A nanobody against a SnoaL-like protein from Actinoplanes

The binder covered a patch of strands, helix and loop on the SnoaL-like domain-containing protein from Actinoplanes, where aromatic side chains lay among acidic ones. All structures and binding outcomes described here were computed, not measured.

Target sequence: MPQIPTVENDKETAMATTTIANDFLDTQVRLLQAGDTSALAERYAEDAVFIRFDFEARGRAEIKKMFDGYLTENPEVGDLAGVKITEDLILYQAPERLNGKQYWAVGTLYFENGLVKRQTATFVERS

Starting nanobody, numbered sequentially along its chain: QVQLVESGGGLVQPGGSLRLSCAASGSDISDKAHGWYRQAPGKQRELVAHIISKSFDLYADSVKGRFTISRDNAKNTVYLQMNSLKPEDTAVYYCNESPPGGVITPESLRRGFYSWGQGTQVTVSS

This is the structural model for those sequences.
Amino acid sequence: MPQIPTVENDKETAMATTTIANDFLDTQVRLLQAGDTSALAERYAEDAVFIRFDFEARGRAEIKKMFDGYLTENPEVGDLAGVKITEDLILYQAPERLNGKQYWAVGTLYFENGLVKRQTATFVERS
Amino acid sequence: QVQLVESGGGLVQPGGSLRLSCAASGSDISDKAHGWYRQAPGKQRELVAHIISKSFDLYADSVKGRFTISRDNAKNTVYLQMNSLKPEDTAVYYCNESPPGGVITPESLRRGFYSWGQGTQVTVSS
């Protein structure tokens, strides 16, 4: 009788996937720190939607304007406190200071064809 | 306890102008985000304009160049200046208020993220 095969390489796939997510997120922070909101917007699909509780940004032009506005809050993004990735999603959490006030920055990115197609983001107040 | 009251709607001919006001009470508008939305009969409520910070606002493509959102912190009031009005601008216009940047606070969890006014009718017709 044929045996059911066992999958032996899930740990290696998970490590590689986590590295890719970290590299993507590090690049986002680097571009924000450089103020390069044009380069940030280019990482999104032309029909991408970025959702926050206070508004939606649709398409690259609105997403660039959203990043331009975000930079006026003087963001200081700390090291990742958590990351979870599936084949096409990243869930992230990082400490972040906006105008000197402390938050957890929490969000999700959904990818299509190597570009962000959907993103959600929020900030959770810290003490 | 946040109350938003829209005013300034009415009947106007195509090409005309209106200025909508959204008077806030129970909240200081200077540390909040605000938007104008509109809903025509049989349609979903759609974004018209958002004001998020001094240097950043968003507009629907259909109103860019014609509408301007602004606020007067001293009067605790948000405005929508609507110029070059078209029949397709006919709708009930609503303002809203939310925490800036989509921040989650105990207040936003208890009352919800958005406060809405009752709306003001804008009709563009000859």

Initially, the binder's CDR2 lay against target Phe55 and the helical stretch from Glu62 to Gly69. Its CDR3 covered the target's Phe53–Asp54 loop, while binder Ile104 made backbone hydrogen bonds with target strand residues Phe123 and Glu125.

1. The first variant, V103F, was predicted to reduce binding. Binder Val103 had rested against target Tyr103. A phenyl ring may have been too bulky there, but the variant could not be placed reliably enough to tell.

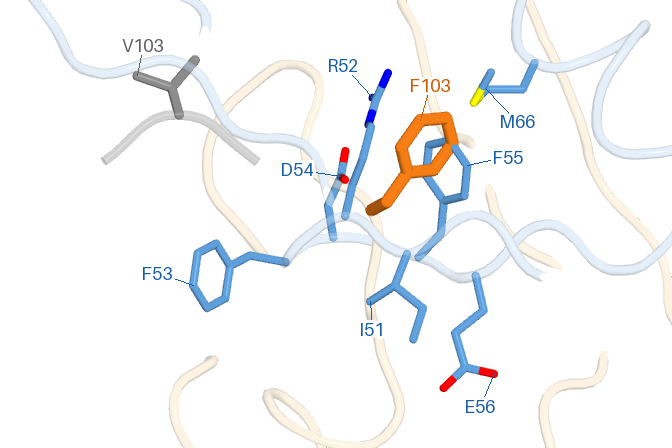
V103F laid onto the earlier pose near target Phe53, Asp54 and Phe55, with the old side chain gray, the new one orange and target residues blue. Dashes in these pictures mark polar contacts in a single prediction; the text goes by what most predictions agree on, which may be fewer bonds.

2. With Y114L, the binder was expected to bind less tightly. Its Tyr114 had touched target Phe53 and Asp54 and hydrogen-bonded to the Phe53 backbone. No dependable complex emerged, but leucine lacks both the ring and the hydroxyl, and either could have mattered.

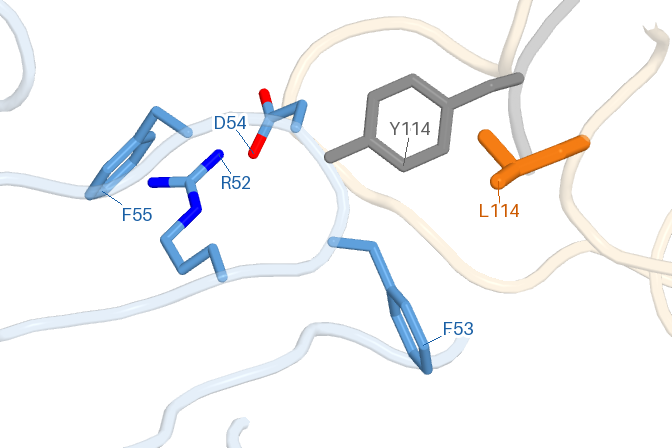
Y114L beside target Phe53 and Asp54.

3. L58Y+V103I+Y114I was predicted to be detrimental to binding. Binder Leu58 had contacted target Phe55 and Glu62, and binder Val103 target Tyr103. The new contacts were uncertain. Losing the hydrogen bond from binder Tyr114 again offered a plausible, though not isolated, cause.

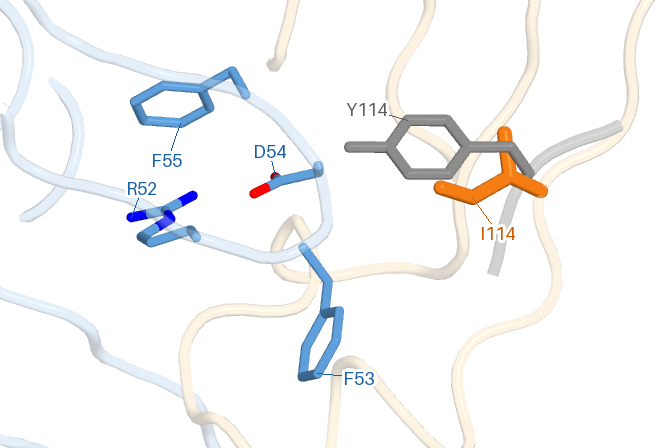
Y114I laid onto the earlier pose near target Phe53 and Asp54.

4. Variant H50Y+S53T+F56Y had lower predicted affinity than the best design so far, still the starting nanobody. Binder His50 had hydrogen-bonded to the target's Asp54 backbone, Phe56 had lain along the helix, and Ser53 had lacked a steady partner. Without a credible pose, no single change could be blamed.

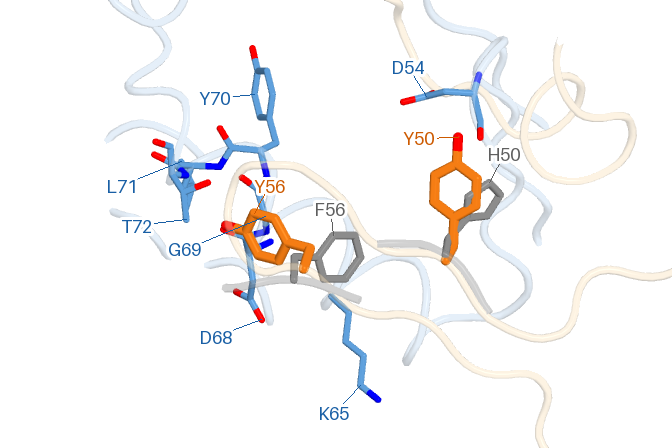
H50Y+F56Y laid onto the earlier pose near target Asp54, Lys65 and Gly69.

5. F56Y+G101F+T105S improved predicted binding, and all three changes were carried forward. Binder Gly101 had offered a backbone hydrogen bond to target Asp54; Phe101 instead settled against target Glu73, Leu98 and Phe123, probably burying more nonpolar surface. Binder Tyr56 kept the helix packing and added hydrogen bonds to the backbone of target Glu62 and Met66. Binder Ser105 touched target Glu125 as threonine had, and binder Asp57 gained a backbone hydrogen bond to target Lys65. These contributions could not be separated.

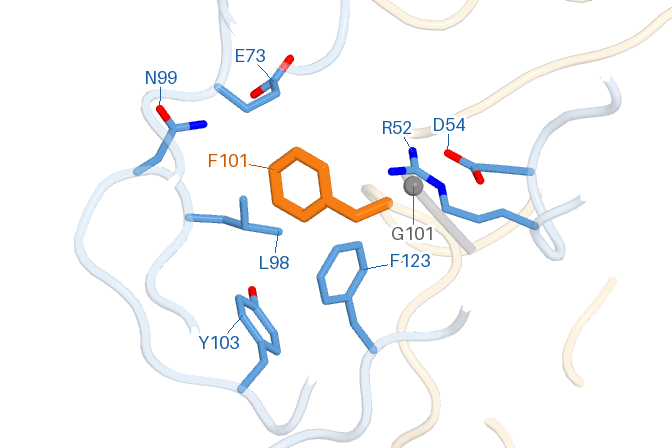
G101F among target Glu73, Leu98 and Phe123.

6. For F101G+V103T+P106R, the prediction was greatly reduced binding. The binder lost its new ring, and polar threonine replaced a valine that had contacted target Tyr103, Phe123 and Glu125. Binder Pro106 had only grazed Glu125. Lost nonpolar packing seemed a likely cause, although the new arrangement was unresolved.

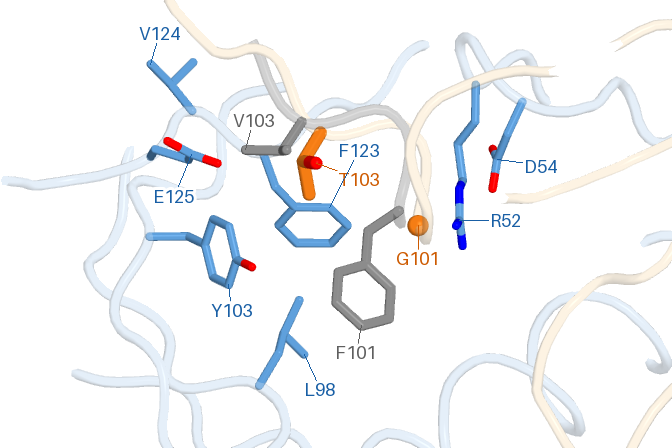
F101G+V103T near target Leu98, Tyr103 and Phe123.

7. With F101G+S105R, the binder was expected to bind far less tightly. Arginine in place of binder Ser105 might have paired with target Glu125, but there was no trustworthy pose to show it. Removal of the binder's Phe101 ring was again a suspect.

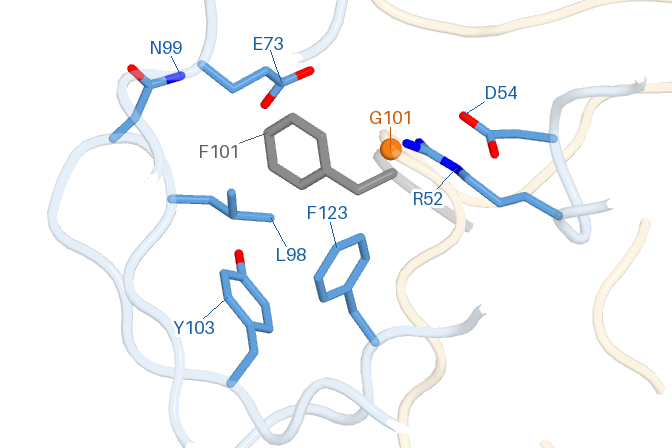
F101G beside target Glu73, Leu98 and Phe123.

8. Y59R+F113K+Y114R was predicted to be highly detrimental. Binder Phe113 and Tyr114 had both leaned on target Phe53, whereas Tyr59 had scarcely reached target Glu62. The new contacts could not be established, but flexible, charged chains were presumably poor substitutes for rings against a phenylalanine.

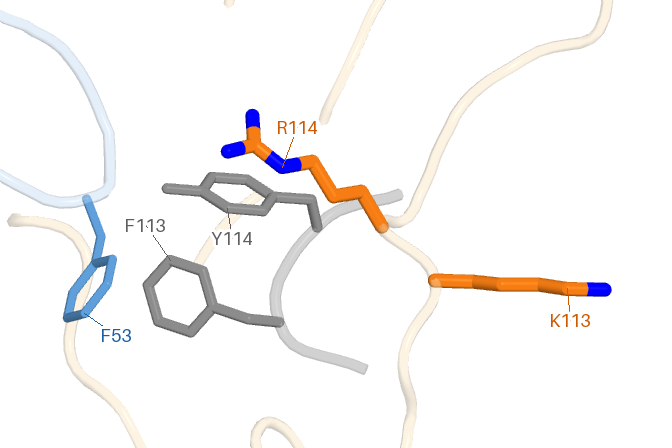
F113K+Y114R around target Phe53.

9. Variant A33L+Y56V+G102P had far lower computed affinity than the best design so far. Leucine enlarged a binder residue touching target Asp54, valine removed the ring and hydroxyl facing the helix, and proline constrained the CDR3 backbone where it skimmed the target. Any could have hurt, and no reliable structure distinguished them.

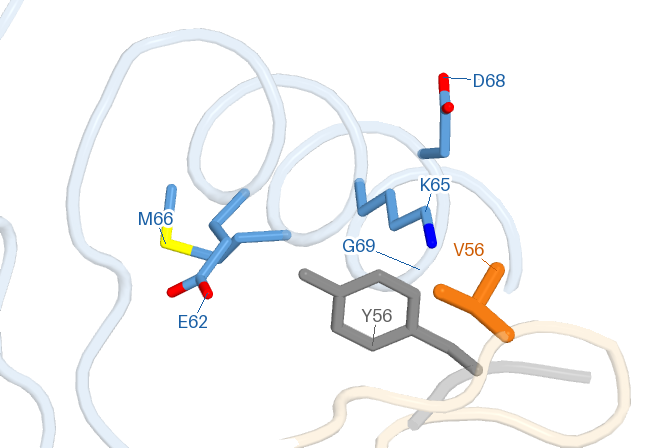
Y56V against target Glu62, Lys65, Met66 and Gly69.

10. Y56F+F101G+V103T weakened predicted binding. The binder gave up the hydroxyl that had bonded to the target helix, the ring against target Leu98 and Phe123, and some nonpolar surface beside target Tyr103. Where the replacements sat remained uncertain.

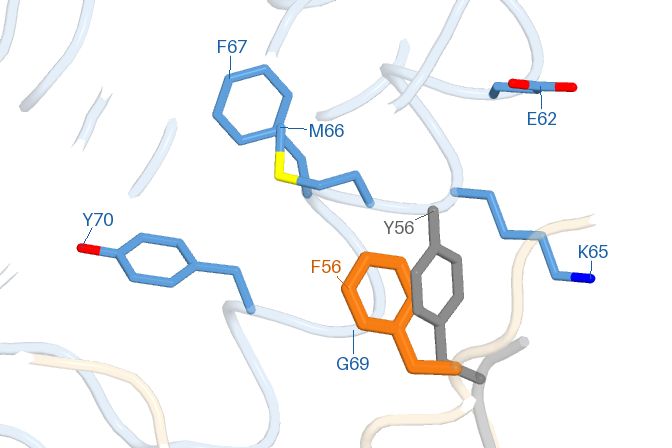
Y56F laid onto the earlier pose near target Glu62, Lys65 and Met66.

11. For F101G+V103T alone, the prediction was sharply reduced binding. No convincing pose emerged, but altering these two neighbors of target Phe123 sufficed for a large loss without P106R. The previous variant, which also carried Y56F, had lost less, which cautioned against crediting the hydroxyl of binder Tyr56 for the earlier gain.

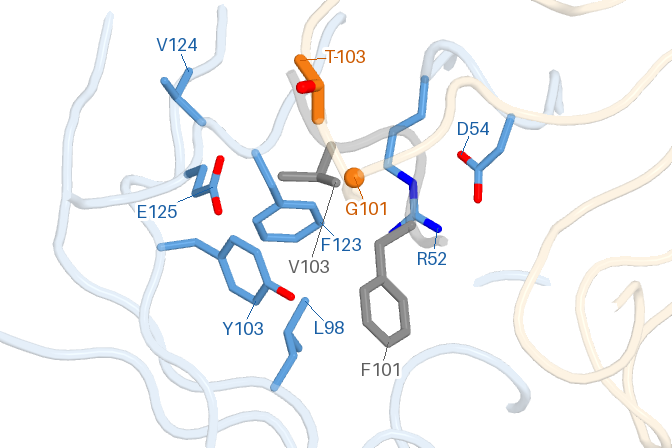
F101G+V103T laid onto the earlier pose near target Leu98, Tyr103 and Phe123.

12. With L58R+F113A, the binder was expected to bind more tightly, and both changes were kept. Binder Leu58 had touched target Ala57 and Glu62. Arginine formed salt bridges with target Glu56 and Glu62, which may have outweighed its closeness to the target's own Arg58. Binder Ala113 still reached target Phe53 without a ring. Binder Tyr56 shifted its packing from target Met66 to Glu62 and lost its bond to the Glu62 backbone, while binder Asp57 lost its bond to target Lys65. Neither change was tried alone.

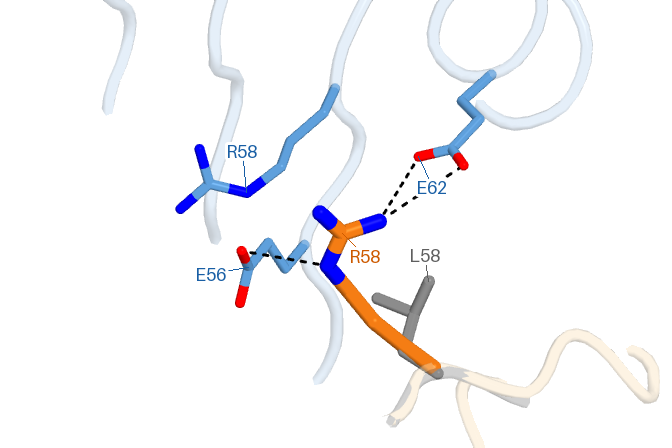
L58R near target Glu56, Arg58 and Glu62, with the old binder laid onto the new pose.

13. Applied to this binder, I52W was predicted to be beneficial, and it was retained. Binder Ile52 had touched only target Phe55. Tryptophan also reached target Asp54, Met66 and Gly69 and hydrogen-bonded to Asp54, so its broad ring and NH donor apparently suited this partly polar site. Binder Lys54 gained contact with target Gly69 and Glu73, and binder Phe101 gained a backbone hydrogen bond to target Asp54.

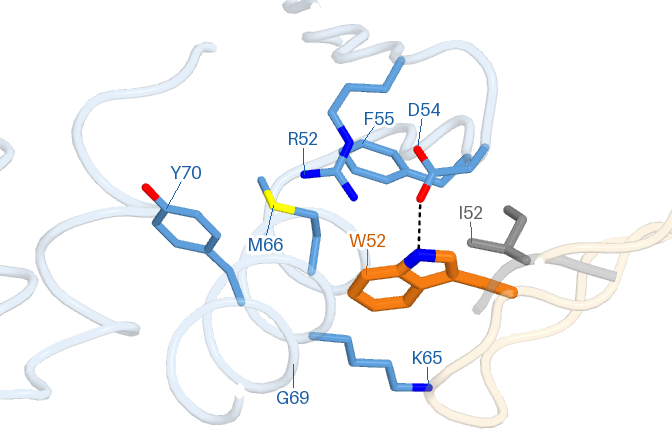
I52W among target Asp54, Phe55, Met66 and Gly69.

14. Variant P100K+P106R had far lower predicted affinity than the best design so far. Neither binder proline had engaged the target much, nor did the new Arg106. Binder Lys100 and Asp57 gained salt bridges to target Glu73 and Lys65, respectively. However, target Asp54 lost its hydrogen bond with binder Trp52 and its contact with Ala33, and binder Lys54 left target Gly69. The new charge pairs apparently did not compensate.

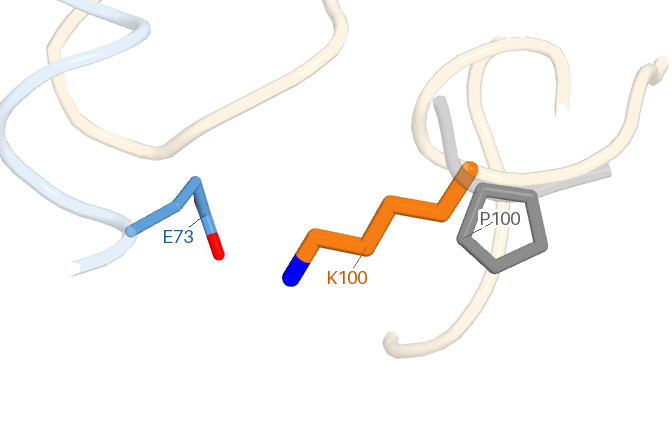
P100K beside target Glu73.

15. P100K alone greatly weakened predicted binding. Contacts did not explain this, since binder Pro100 had no steady partner and the lysine could not be placed confidently. Proline may have held CDR3 in a shape that presented the neighboring Phe101.

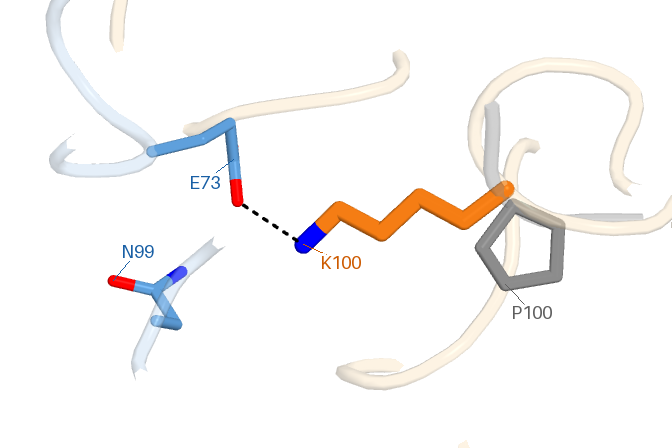
P100K near target Glu73 and Asn99.

16. For D31E, the prediction was much reduced binding. Binder Asp31, in CDR1, had made no lasting target contact, and the variant gave no dependable complex. The cost of one extra methylene group went unexplained.

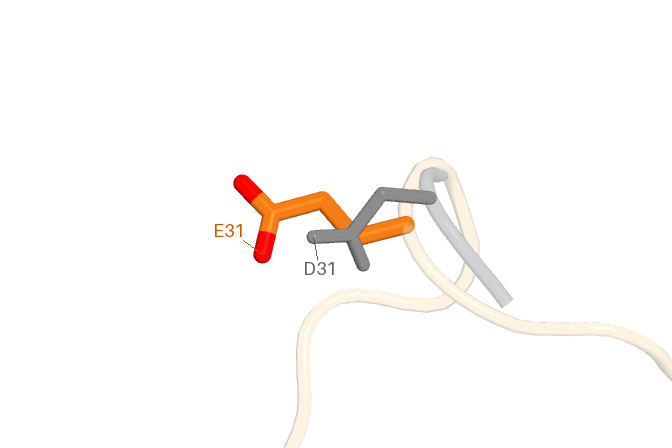
D31E laid onto the earlier pose, with no target residue close enough to draw.

17. With S55G, the binder was expected to bind about as tightly as before, and the change was not kept. Neither residue at this CDR2 position engaged the target steadily. Binder Lys54 lost its packing against target Glu73 without evident cost.

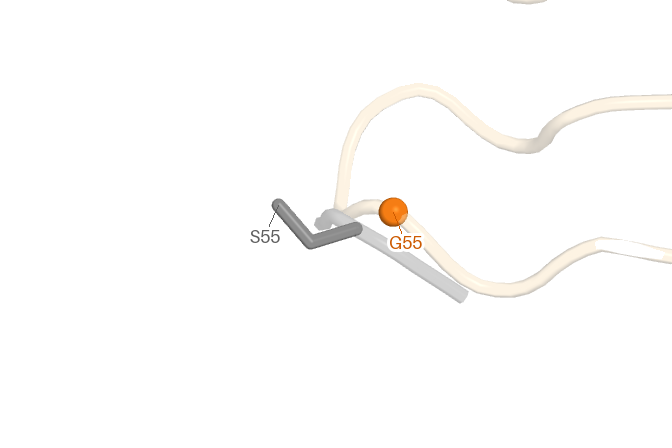
S55G, with no target residue close enough to draw.

The best design overall was variant 13, which carried I52W+F56Y+L58R+G101F+T105S+F113A. It was predicted to bind far better than the starting nanobody, and its interface was modelled with moderate confidence.

Final sequence: QVQLVESGGGLVQPGGSLRLSCAASGSDISDKAHGWYRQAPGKQRELVAHIWSKSYDRYADSVKGRFTISRDNAKNTVYLQMNSLKPEDTAVYYCNESPPFGVISPESLRRGAYSWGQGTQVTVSS

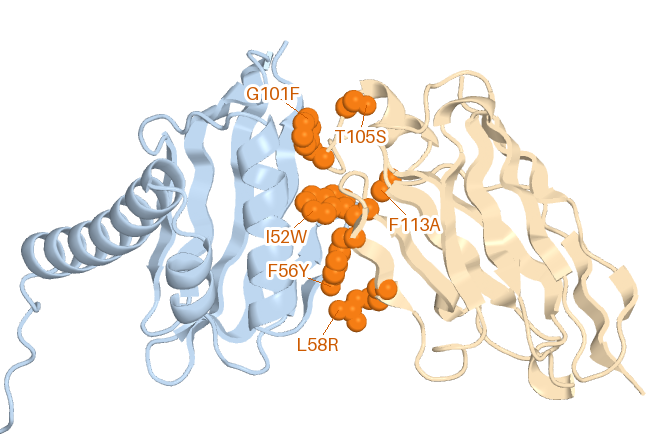
The whole final complex, with the target pale blue, the binder pale orange and side chains that differ from the start as orange spheres.

Against this target, the predictions favored well-placed aromatic side chains: binder Trp52 between target Asp54, Phe55 and the helix, and binder Tyr114 against target Phe53. They also favored binder Phe101 against target Leu98 and Phe123, and binder Arg58 beside target Glu56 and Glu62, although neither was isolated. Binder Tyr56 covered the helix, while Val103 and the never-varied Ile104 followed the target strand, and small residues sufficed at binder positions 105 and 113. The predictions disfavored replacing the rings at binder positions 101 and 114 with the nonaromatic residues tried, enlarging Val103 to phenylalanine, and making the changes P100K or D31E, even though those last two positions had lacked steady target contact.